An arginine sits in the middle of this site, on a strand, with its charge exposed between an oily valine and a tryptophan-bearing loop, and any binder that lands here has to decide what to do with it. The target is a PaaI family thioesterase from Nocardia, and the sequence shown may be only one domain of it. Enzymes of this family typically hydrolyse thioesters such as acyl-CoA.

Target sequence: METVDEQQERRRRWFREHWERNVAFNAFAGLVIDQWDDMAVAMRLPYRKELSAHDGIFHGGVVAAVIDTCASGAVMAGHDFVKGSRLTTISLSVQYFSVAPGEDLRAVGTCLRRGRSVHFAEARIYGWESGKLVASGQVAVNIAGERPGLEPITATDSSAGSRFR

The binder is a nanobody of 122 residues, numbered sequentially along the chain, as is the target.

Starting nanobody: QVQLQESGGGLVQPGGSLRLSCSASGSTSNIDIIGWYRQALGKQRELVANILLGFSIKYIDSVKGRFTISRDNAKNMVYLQMNSLKPEDTAVYFCNAKAVIFGGRVKQYDYWGQGTQVTVSS

The predicted pose of the binder on its target:
């Protein structure tokens, strides 16, 4: 029987794979996760013409989507899964500062505040080569209930007994 | 108002190693990105490696597996360990720091060191 800490770590690894491979937009866009832990989430978005507005500039809506998924990922990467596992975005704000034509993008998200069910995070977007600050934004997310296919965290100590008692 | 000072450059044979150091002083708390660029004779300056927000590390493909960037936050030092050096690594290496200042306007500042020469020749 897994300890509570082992159950938490297994879910953090599961969500890293889920974010990269099973969130349909993230997989379609080719997002690559470079870091996934309680300090930060870091992602790379390879440049593709299909994601651009024009002249090598990513569409503003794509940048907003990366902020959403990177910041909400930062909430999930350090989340206490006793509080649930089903995340929804409540709000998103984005500020655009500059463009990085022809560059991949580099995103870093950090959790700002953890609540009972509502959590807050931010992400900053940089040009991959130049390091130019392209945009930043904040999200509020709700995490409650359980995702289909995941069981709730159990507090039963495996050394003390069976969860079937 | 960040000052950067590089050291550790020099002449080395192919296959050799060097360790570059970058000392940061001044208003270092606002640094988002710190790392290394290089400029070979007759070429444009190019990124080698950087550390974003103290967590995310990026290398260009030509140095992956050979170069390692690291950081000592207590000493405000950034290092570039260069192993298996090749003649094409010959360049002036520059430390770079990017800092973001928030106020009435958001502005990102670039700070550069003076550069240190690395020469790889037999």
């Amino acid at each position: 029987m897994e300890t509570v800490d082992e159950q938490q770590e297994r879910r953090r690894r599961w969500f890293r794979e889920h974010w990269e491979r099973n969130v349909a937009f993230n997989a379609f866009a080719g997002l690559v996760i470079d870091q996934w832990d309680d300090m930060a989430v870091a992602m790379r978005l390879p440049y593709r013409k299909e994601l651009s507005a024009h002249d090598g500039i990513f569409h503003g809506g794509v940048v907003a989507a990366v902020i959403d998924t990177c910041a909400s990922g930062a909430v999930m990467a350090g989340h206490d899964f006793v509080k649930g596992s089903r995340l929804t975005t409540i709000s998103l704000s984005v500020q655009y500062f500059s463009v990085a034509p022809g560059e991949d993008l580099r995103a870093v998200g950090t959790c700002l505040r953890r609540g009972r069910s509502v959590h807050f995070a931010e992400a900053r977007i940089y040009g991959w080569e130049s390091g130019k600050l392209v945009a930043s934004g904040q999200v509020a997310v709700n995490i409650a209930g359980e995702r289909p296919g995941l069981e709730p965290i159990t507090a039963t100590d495996s050394s003390a007994g069976s969860r079937f008692r | 108002q960040v000052q950067l000072q590089e050291s550790g450059g020099g002449l080395v044979q192919p296959g050799g190693s060097l360790r570059l150091s970058c000392s940061a002083s001044g208003s270092t708390s606002n640094i988002d990105i710190i790392g290394w660029y290089r400029q070979a004779l007759g070429k444009q300056r190019e990124l080698v490696a950087n550390i974003l927000l103290g967590f995310s590390i990026k290398y260009i493909d030509s140095v992956k597996g050979r170069f390692t960037i690291s950081r000592d936050n207590a000493k405000n030092m950034v290092y570039l360990q260069m192993n298996s050096l090749k003649p094409e690594d010959t360049a002036v290496y520059f430390c770079n720091a990017k800092a973001v200042i928030f106020g009435g306007r958001v502005k990102q500042y670039d700070y550069w060191g003076q550069g240190t020469q690395v020469t790889v020749s037999s």

Every structure and every binding effect below comes from a prediction model; these are reasonable guesses, and nothing here has been measured.

The central arginine is the target's Arg106. In the starting model, the binder's CDR2 covers it: Asn50 and Ser56 hydrogen-bond to it, while Leu52 and Lys58 pack against it. Phe55 reaches Met39 and Ala40 nearby. CDR1 supplies Asp32, which forms a salt bridge with a second target arginine, Arg124, and hydrogen-bonds to Tyr126. CDR3 covers the loop from Ser130 to Leu133 with Lys98, Val100 and Gln108, and touches Phe97 and Arg124 through Val106 and Phe102. This design is the first running best.

The first variant carries one mutation in CDR2, Leu52Gln. Leu52 lies against the target's Arg106, Val108 and Tyr126. Once Leu52Gln is made, the interaction with the target is predicted to be badly undermined, and the running best stays. The model offers no reliable pose, so there are no new contacts to read. A likely reason is that a polar amide replaces an oily side chain on a largely nonpolar patch.

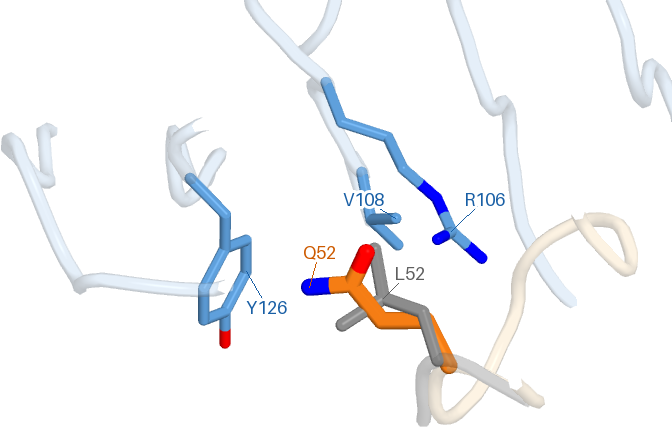
Leu52Gln beside the target's Arg106, Val108 and Tyr126, with the old side chain in gray, the new one in orange and the target's residues in blue. Throughout, dashed lines are the polar contacts of just the one model drawn; the text counts only contacts that most of the models share.

The next variant pairs Asn50Phe in CDR2 with Val106Ile in CDR3. Asn50 hydrogen-bonds to the target's Arg106, and Val106 packs on Phe97. For Asn50Phe with Val106Ile, predicted binding deteriorates sharply versus the running best, which is kept. Again the binding mode is not resolved. Phe cannot replace the side-chain hydrogen bond of Asn, which may contribute, but the two mutations cannot be separated.

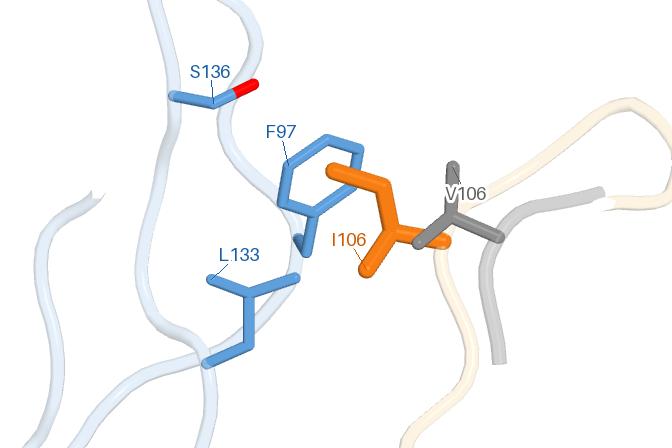
Val106Ile near the target's Phe97, Leu133 and Ser136.

Leu52Asn comes next, together with Gln108Trp in CDR3. Leu52 still covers Arg106, Val108 and Tyr126; Gln108 hydrogen-bonds to the target's backbone at Gly131 and Leu133 and packs on Lys132. The predicted binding call for Leu52Asn plus Gln108Trp is much weakened relative to the running best, so neither mutation is carried forward. No dependable placement emerges. Small, polar Asn is probably a poor stand-in for Leu, though bulky Trp at 108 could equally be to blame.

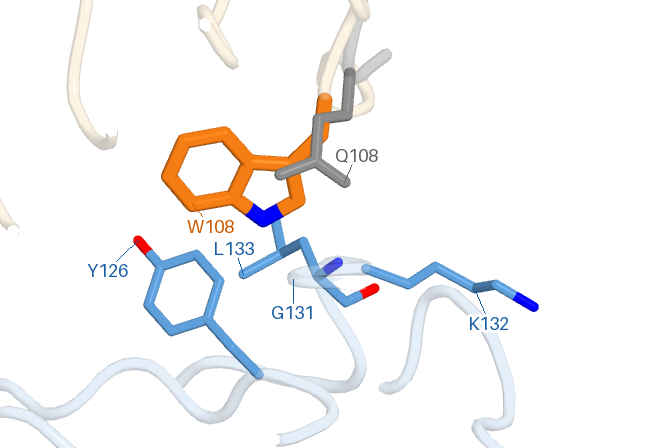
Gln108Trp facing the target's Tyr126, Gly131, Lys132 and Leu133.

A single CDR1 mutation follows, Asp32Asn. Asp32 holds the salt bridge with the target's Arg124 and a hydrogen bond to Tyr126. Once Asp32Asn is made, the interaction with the target is predicted to be severely undermined, and the running best does not change. The model cannot settle the complex. Asn is nearly the same size as Asp but carries no charge, so the lost salt bridge is the natural suspect.

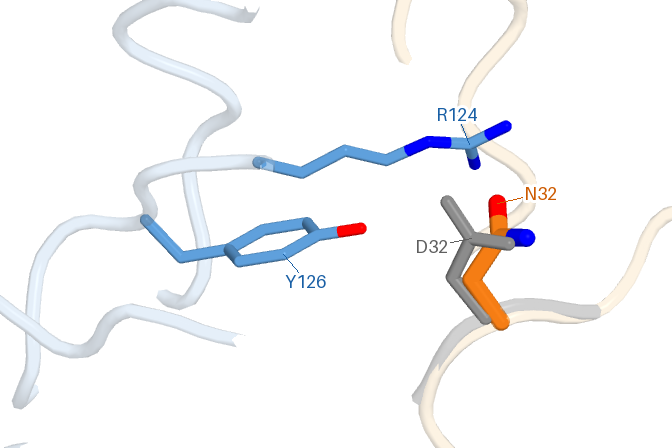
Asp32Asn with the target's Arg124 and Tyr126.

The next variant has four mutations: Leu52Phe, Leu53Asn and Ser56Gly in CDR2, and Phe102Gly in CDR3. Leu52 packs on Arg106, Val108 and Tyr126, Leu53 on Val108, and Phe102 on Arg124, while Ser56 hydrogen-bonds to Arg106 through both side chain and backbone. With all four in place, predicted binding holds steady versus the running best, and the earlier design is retained. Phe52 covers the same three target residues as Leu did. Asn53 gains hydrogen bonds to Glu122 and Arg124, but Gly56 makes only slight contact and Gly102 has no lasting partner. The backbones of Phe55 and Ile57 pick up hydrogen bonds to Gln35, and that of Ile57 another to Arg106, while Asn50 loses its own to Arg106. Gains and losses plausibly offset each other.

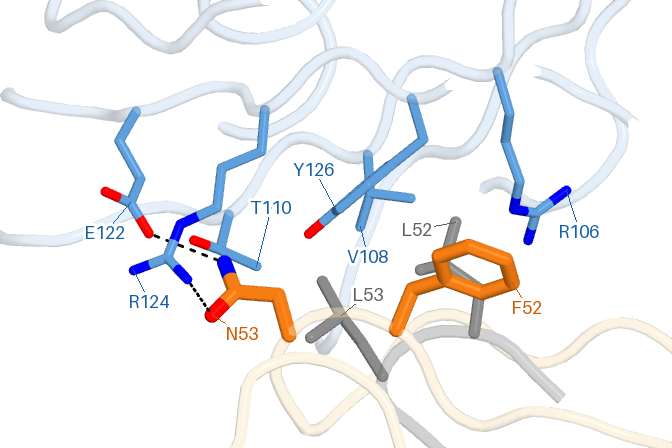
Leu52Phe and Leu53Asn among the target's Arg106, Val108, Thr110, Glu122, Arg124 and Tyr126.

Asp32Tyr in CDR1 is then combined with Lys98Arg in CDR3. Asp32 bridges to Arg124 and hydrogen-bonds to Tyr126; Lys98 hydrogen-bonds to the backbone of the target's Ser130 and packs on Gly131. The predicted binding call for this pair is strongly weakened relative to the running best, which remains in place. The interface cannot be modelled with confidence. Since Arg keeps the positive charge of Lys, losing the negative charge at 32 looks the likelier problem, but the pair leaves this open.

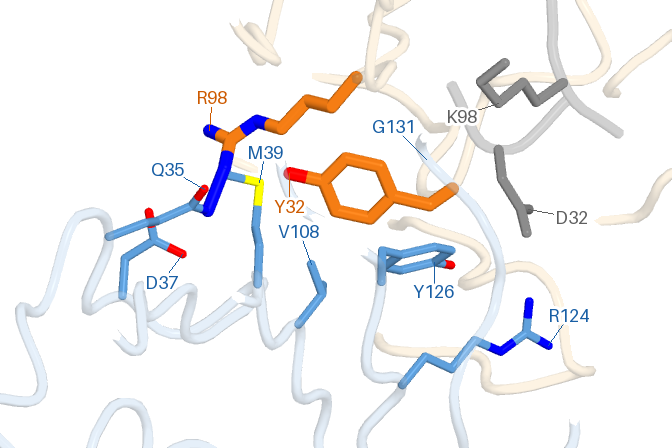
Asp32Tyr and Lys98Arg near the target's Gln35, Asp37, Met39, Val108, Arg124, Tyr126 and Gly131.

Two CDR2 mutations come next, Leu53Pro and Phe55Tyr. Leu53 packs on Val108, and Phe55 on Met39 and Ala40. Once Leu53Pro and Phe55Tyr are made, the interaction with the target is predicted to be preserved about as in the running best, and neither is adopted. Pro53 moves over to Tyr126, and Tyr55 keeps Met39 but not Ala40. Ser56 gains a hydrogen bond to Gln35 and packing on Val108, yet its backbone bond to Arg106 goes, as does Asn50's bond to the same arginine. The contacts shift without a clear net gain.

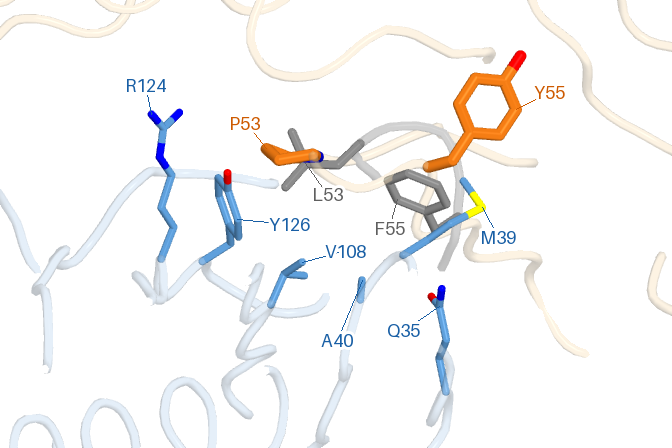
Leu53Pro and Phe55Tyr by the target's Gln35, Met39, Ala40, Val108, Arg124 and Tyr126.

Phe55Ile is tried alone. In the running best, Phe55 still rests on Met39 and Ala40. With Phe55Ile, predicted binding improves greatly over the running best, and this variant takes its place. Ile55 keeps Met39 and Ala40, adds Val108, and its backbone hydrogen-bonds to Gln35; Leu53 gives up its packing on Val108. A compact aliphatic side chain probably suits these small, oily neighbours better than an aromatic ring.

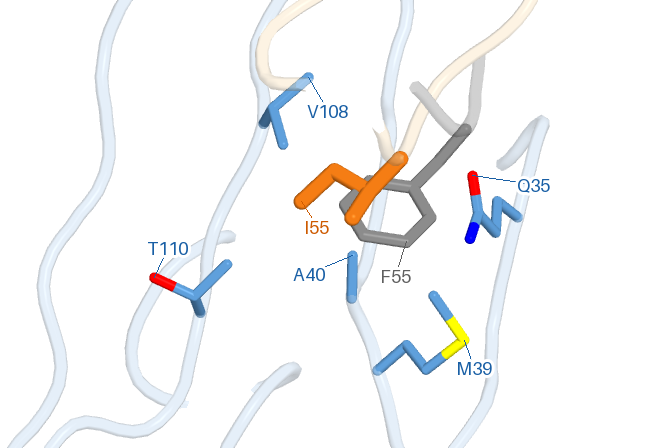
Phe55Ile with the target's Gln35, Met39, Ala40, Val108 and Thr110.

On that new background, a variant combines Asp32Phe, Asn50Tyr, Leu52Val and Phe102Gly. Asp32 now hydrogen-bonds to and packs on Tyr126, Asn50 hydrogen-bonds to Arg106, Leu52 covers Arg106, Val108 and Tyr126, and Phe102 packs on Phe97 and Arg124. The predicted binding call for the four together is far weaker relative to the running best, and none is kept. No trustworthy pose is available. Removing the acid at 32 beside Arg124 is one plausible cause among four.

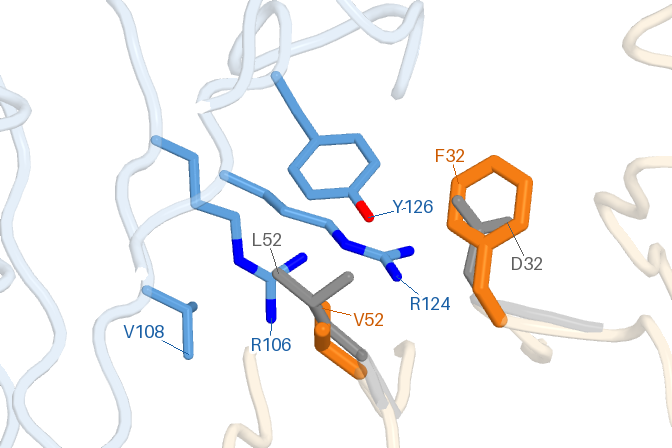
Asp32Phe and Leu52Val near the target's Arg106, Val108, Arg124 and Tyr126.

The following variant changes CDR2 alone, with Leu52Thr, Ile55Gly, Ser56Asn and Lys58Ile. Leu52 and Ser56 hold their places on Arg106, Ile55 sits among Met39, Ala40 and Val108, and Lys58 packs on Arg106 and Trp128 while hydrogen-bonding to the backbone of Trp128. Once these four mutations are made, the interaction with the target is predicted to be heavily undermined, and the running best stands. The model loses its grip on the arrangement. Gly55 has no side chain to fill the oily patch, which probably hurts, but no single change can be blamed.

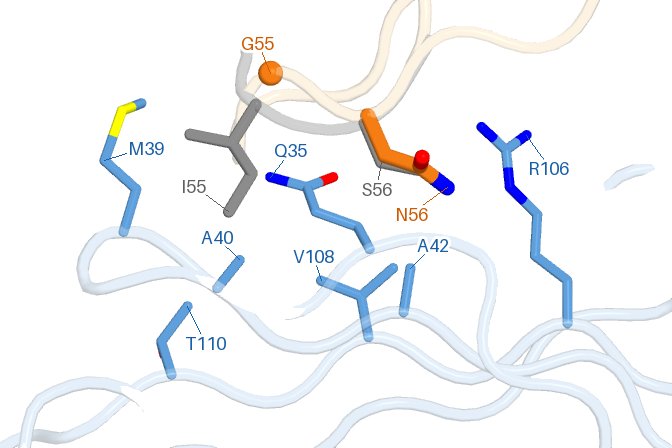
Ile55Gly and Ser56Asn by the target's Gln35, Met39, Ala40, Ala42, Arg106, Val108 and Thr110.

Next come Leu52Asn, Ser56Lys, Phe102Leu and Gln108Asn. Their predecessors touch, in turn, the Arg106, Val108 and Tyr126 patch; Arg106 by hydrogen bonds; Phe97 and Arg124; and the loop from Gly131 to Leu133. For this quartet, predicted binding deteriorates markedly versus the running best, which is unchanged. The complex is left unresolved. Lys56 would bring positive charge towards Arg106, a likely but unproven contributor.

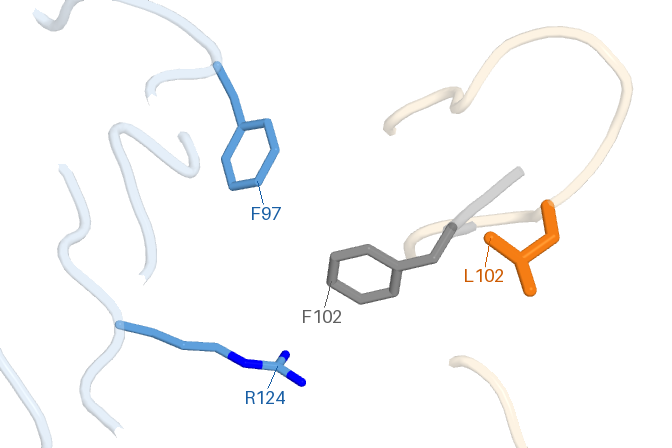
Phe102Leu with the target's Phe97 and Arg124.

Asp32Glu in CDR1 is paired with Phe102Trp in CDR3. Asp32 touches Tyr126 by hydrogen bond and packing; Phe102 packs on Phe97 and Arg124. The predicted binding call for Asp32Glu plus Phe102Trp is improved relative to the running best, and both mutations are carried forward. Glu32 forms a salt bridge with Arg124 and keeps the hydrogen bond to Tyr126, while Trp102 extends its packing to Leu133 and Ser136. Elsewhere, Tyr37 and Leu47 gain hydrogen bonds to Glu129 and Ser56 one to Gln35, and Ile55 drops Val108. A retained acid and a larger aromatic surface fit the result, with credit shared.

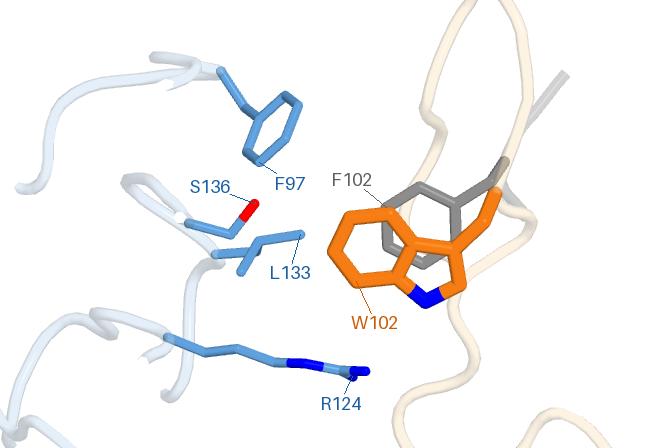
Phe102Trp among the target's Phe97, Arg124, Leu133 and Ser136.

The next four mutations are Leu52Phe, Lys58Leu, Val100Thr and Lys107Glu. Leu52 covers its usual three residues. Lys58 packs on Arg106 and Trp128 and hydrogen-bonds to the latter's backbone, but its positive charge lies close to that of Arg106. Val100 packs on Leu133, and Lys107 has no steady partner. Once all four are made, the interaction with the target is predicted to be strengthened, and this becomes the running best. Phe52 and Leu58 keep the packing of their predecessors, Thr100 only grazes Leu133, and Glu107 remains without a contact. Ile57's backbone gains a hydrogen bond to Arg106, while Asn50 and the backbone of Ser56 lose theirs. Relief of the like charges at 58 may help, though the group shares the credit.

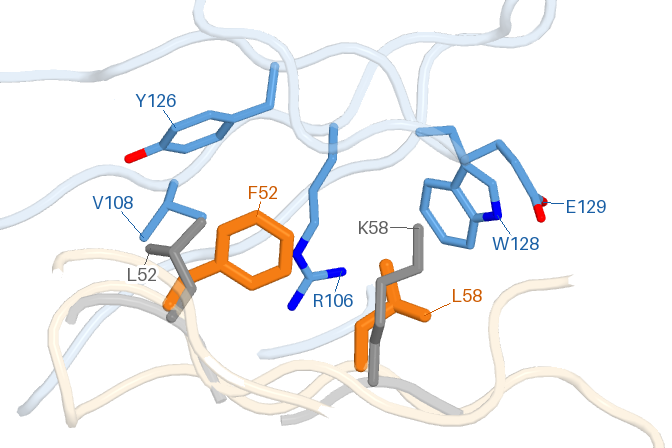
Leu52Phe and Lys58Leu facing the target's Arg106, Val108, Tyr126, Trp128 and Glu129.

Leu58Phe is then tested alone, where Leu58 packs on Arg106 and Trp128. With Leu58Phe, predicted binding deteriorates versus the running best, which keeps its Leu. Phe58 touches the same two residues, but the backbone hydrogen bond from Ile57 to Arg106 disappears. The larger ring may disturb its neighbour; the contacts explain no more than that.

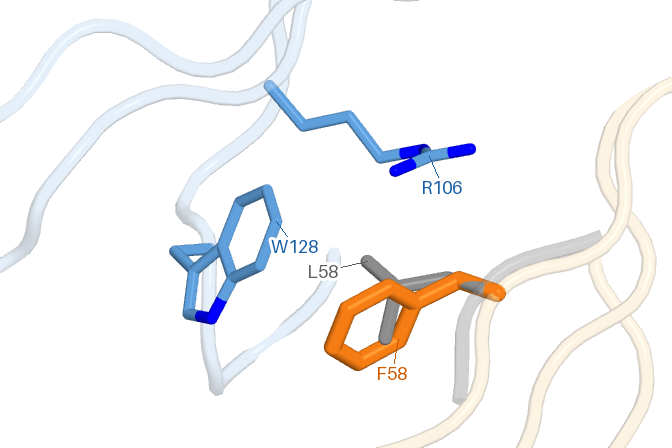
Leu58Phe against the target's Arg106 and Trp128.

Another CDR2 variant joins Ile55Asp to Leu58Gly. Ile55 packs on Met39 and Ala40 with a backbone hydrogen bond to Gln35, and Leu58 covers Arg106 and Trp128. The predicted binding call for Ile55Asp plus Leu58Gly is far weaker relative to the running best, so both are dropped. Asp55 scarcely meets Gln35, and Gly58 has little left to offer Arg106 or Trp128. Glu32 regains a hydrogen bond to Tyr126, but Leu47 and Ser56 lose theirs to Glu129 and Gln35. A charged group in an oily patch and a missing side chain are both plausible causes.

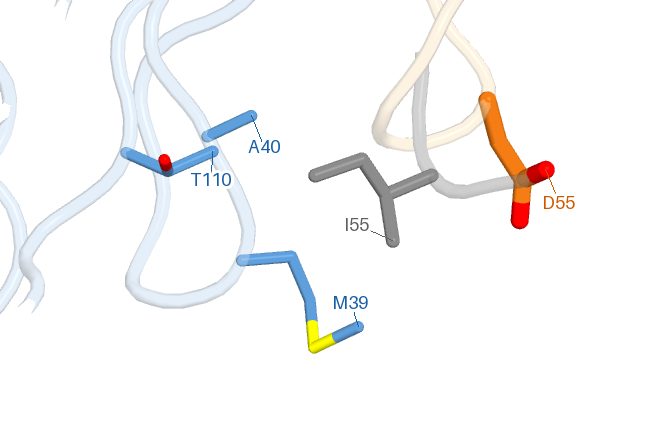
Ile55Asp near the target's Met39, Ala40 and Thr110.

The overall best is therefore the variant that brought in Leu52Phe, Lys58Leu, Val100Thr and Lys107Glu, on top of Phe55Ile, Asp32Glu and Phe102Trp. It is predicted to bind far better than the starting nanobody, and its modelled interface is confident.

Final nanobody: QVQLQESGGGLVQPGGSLRLSCSASGSTSNIEIIGWYRQALGKQRELVANIFLGISILYIDSVKGRFTISRDNAKNMVYLQMNSLKPEDTAVYFCNAKATIWGGRVEQYDYWGQGTQVTVSS

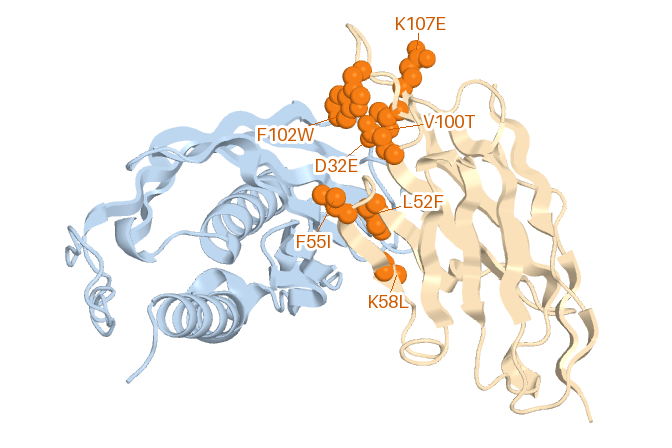
The whole final complex, with the target in pale blue, the binder in pale orange and the side chains that differ from the start as orange spheres.

For this target, the predictions favor a binder that answers two arginines differently. Near Arg124, position 32 wants an acid: Asp32Asn alone is enough to spoil the prediction, and Tyr and Phe fail in company. Over Arg106, position 52 wants a sizeable oily side chain, Leu or Phe; Gln fails alone, and Asn, Thr and Val fail only within groups. Position 58 favors Leu over Phe, with Lys less certain because its replacement came in a group.

Position 55 gives the clearest gain. Ile is favored over Phe beside Met39 and Ala40, while Gly and Asp appear only in failing combinations. At 102, a large aromatic such as Trp looks useful against Phe97 and Arg124, but Gly was once tolerated, so this is a preference. Gln108 and Lys98 are best left alone, since they hold the backbone of the 130 to 133 loop and every group that changed them fared badly. Asn50 is less clear: its bond to Arg106 is absent from the final design, yet the variants with Phe or Tyr there did poorly. The things to avoid are uncharged side chains at 32, polar ones at 52, and charge or emptiness at 55.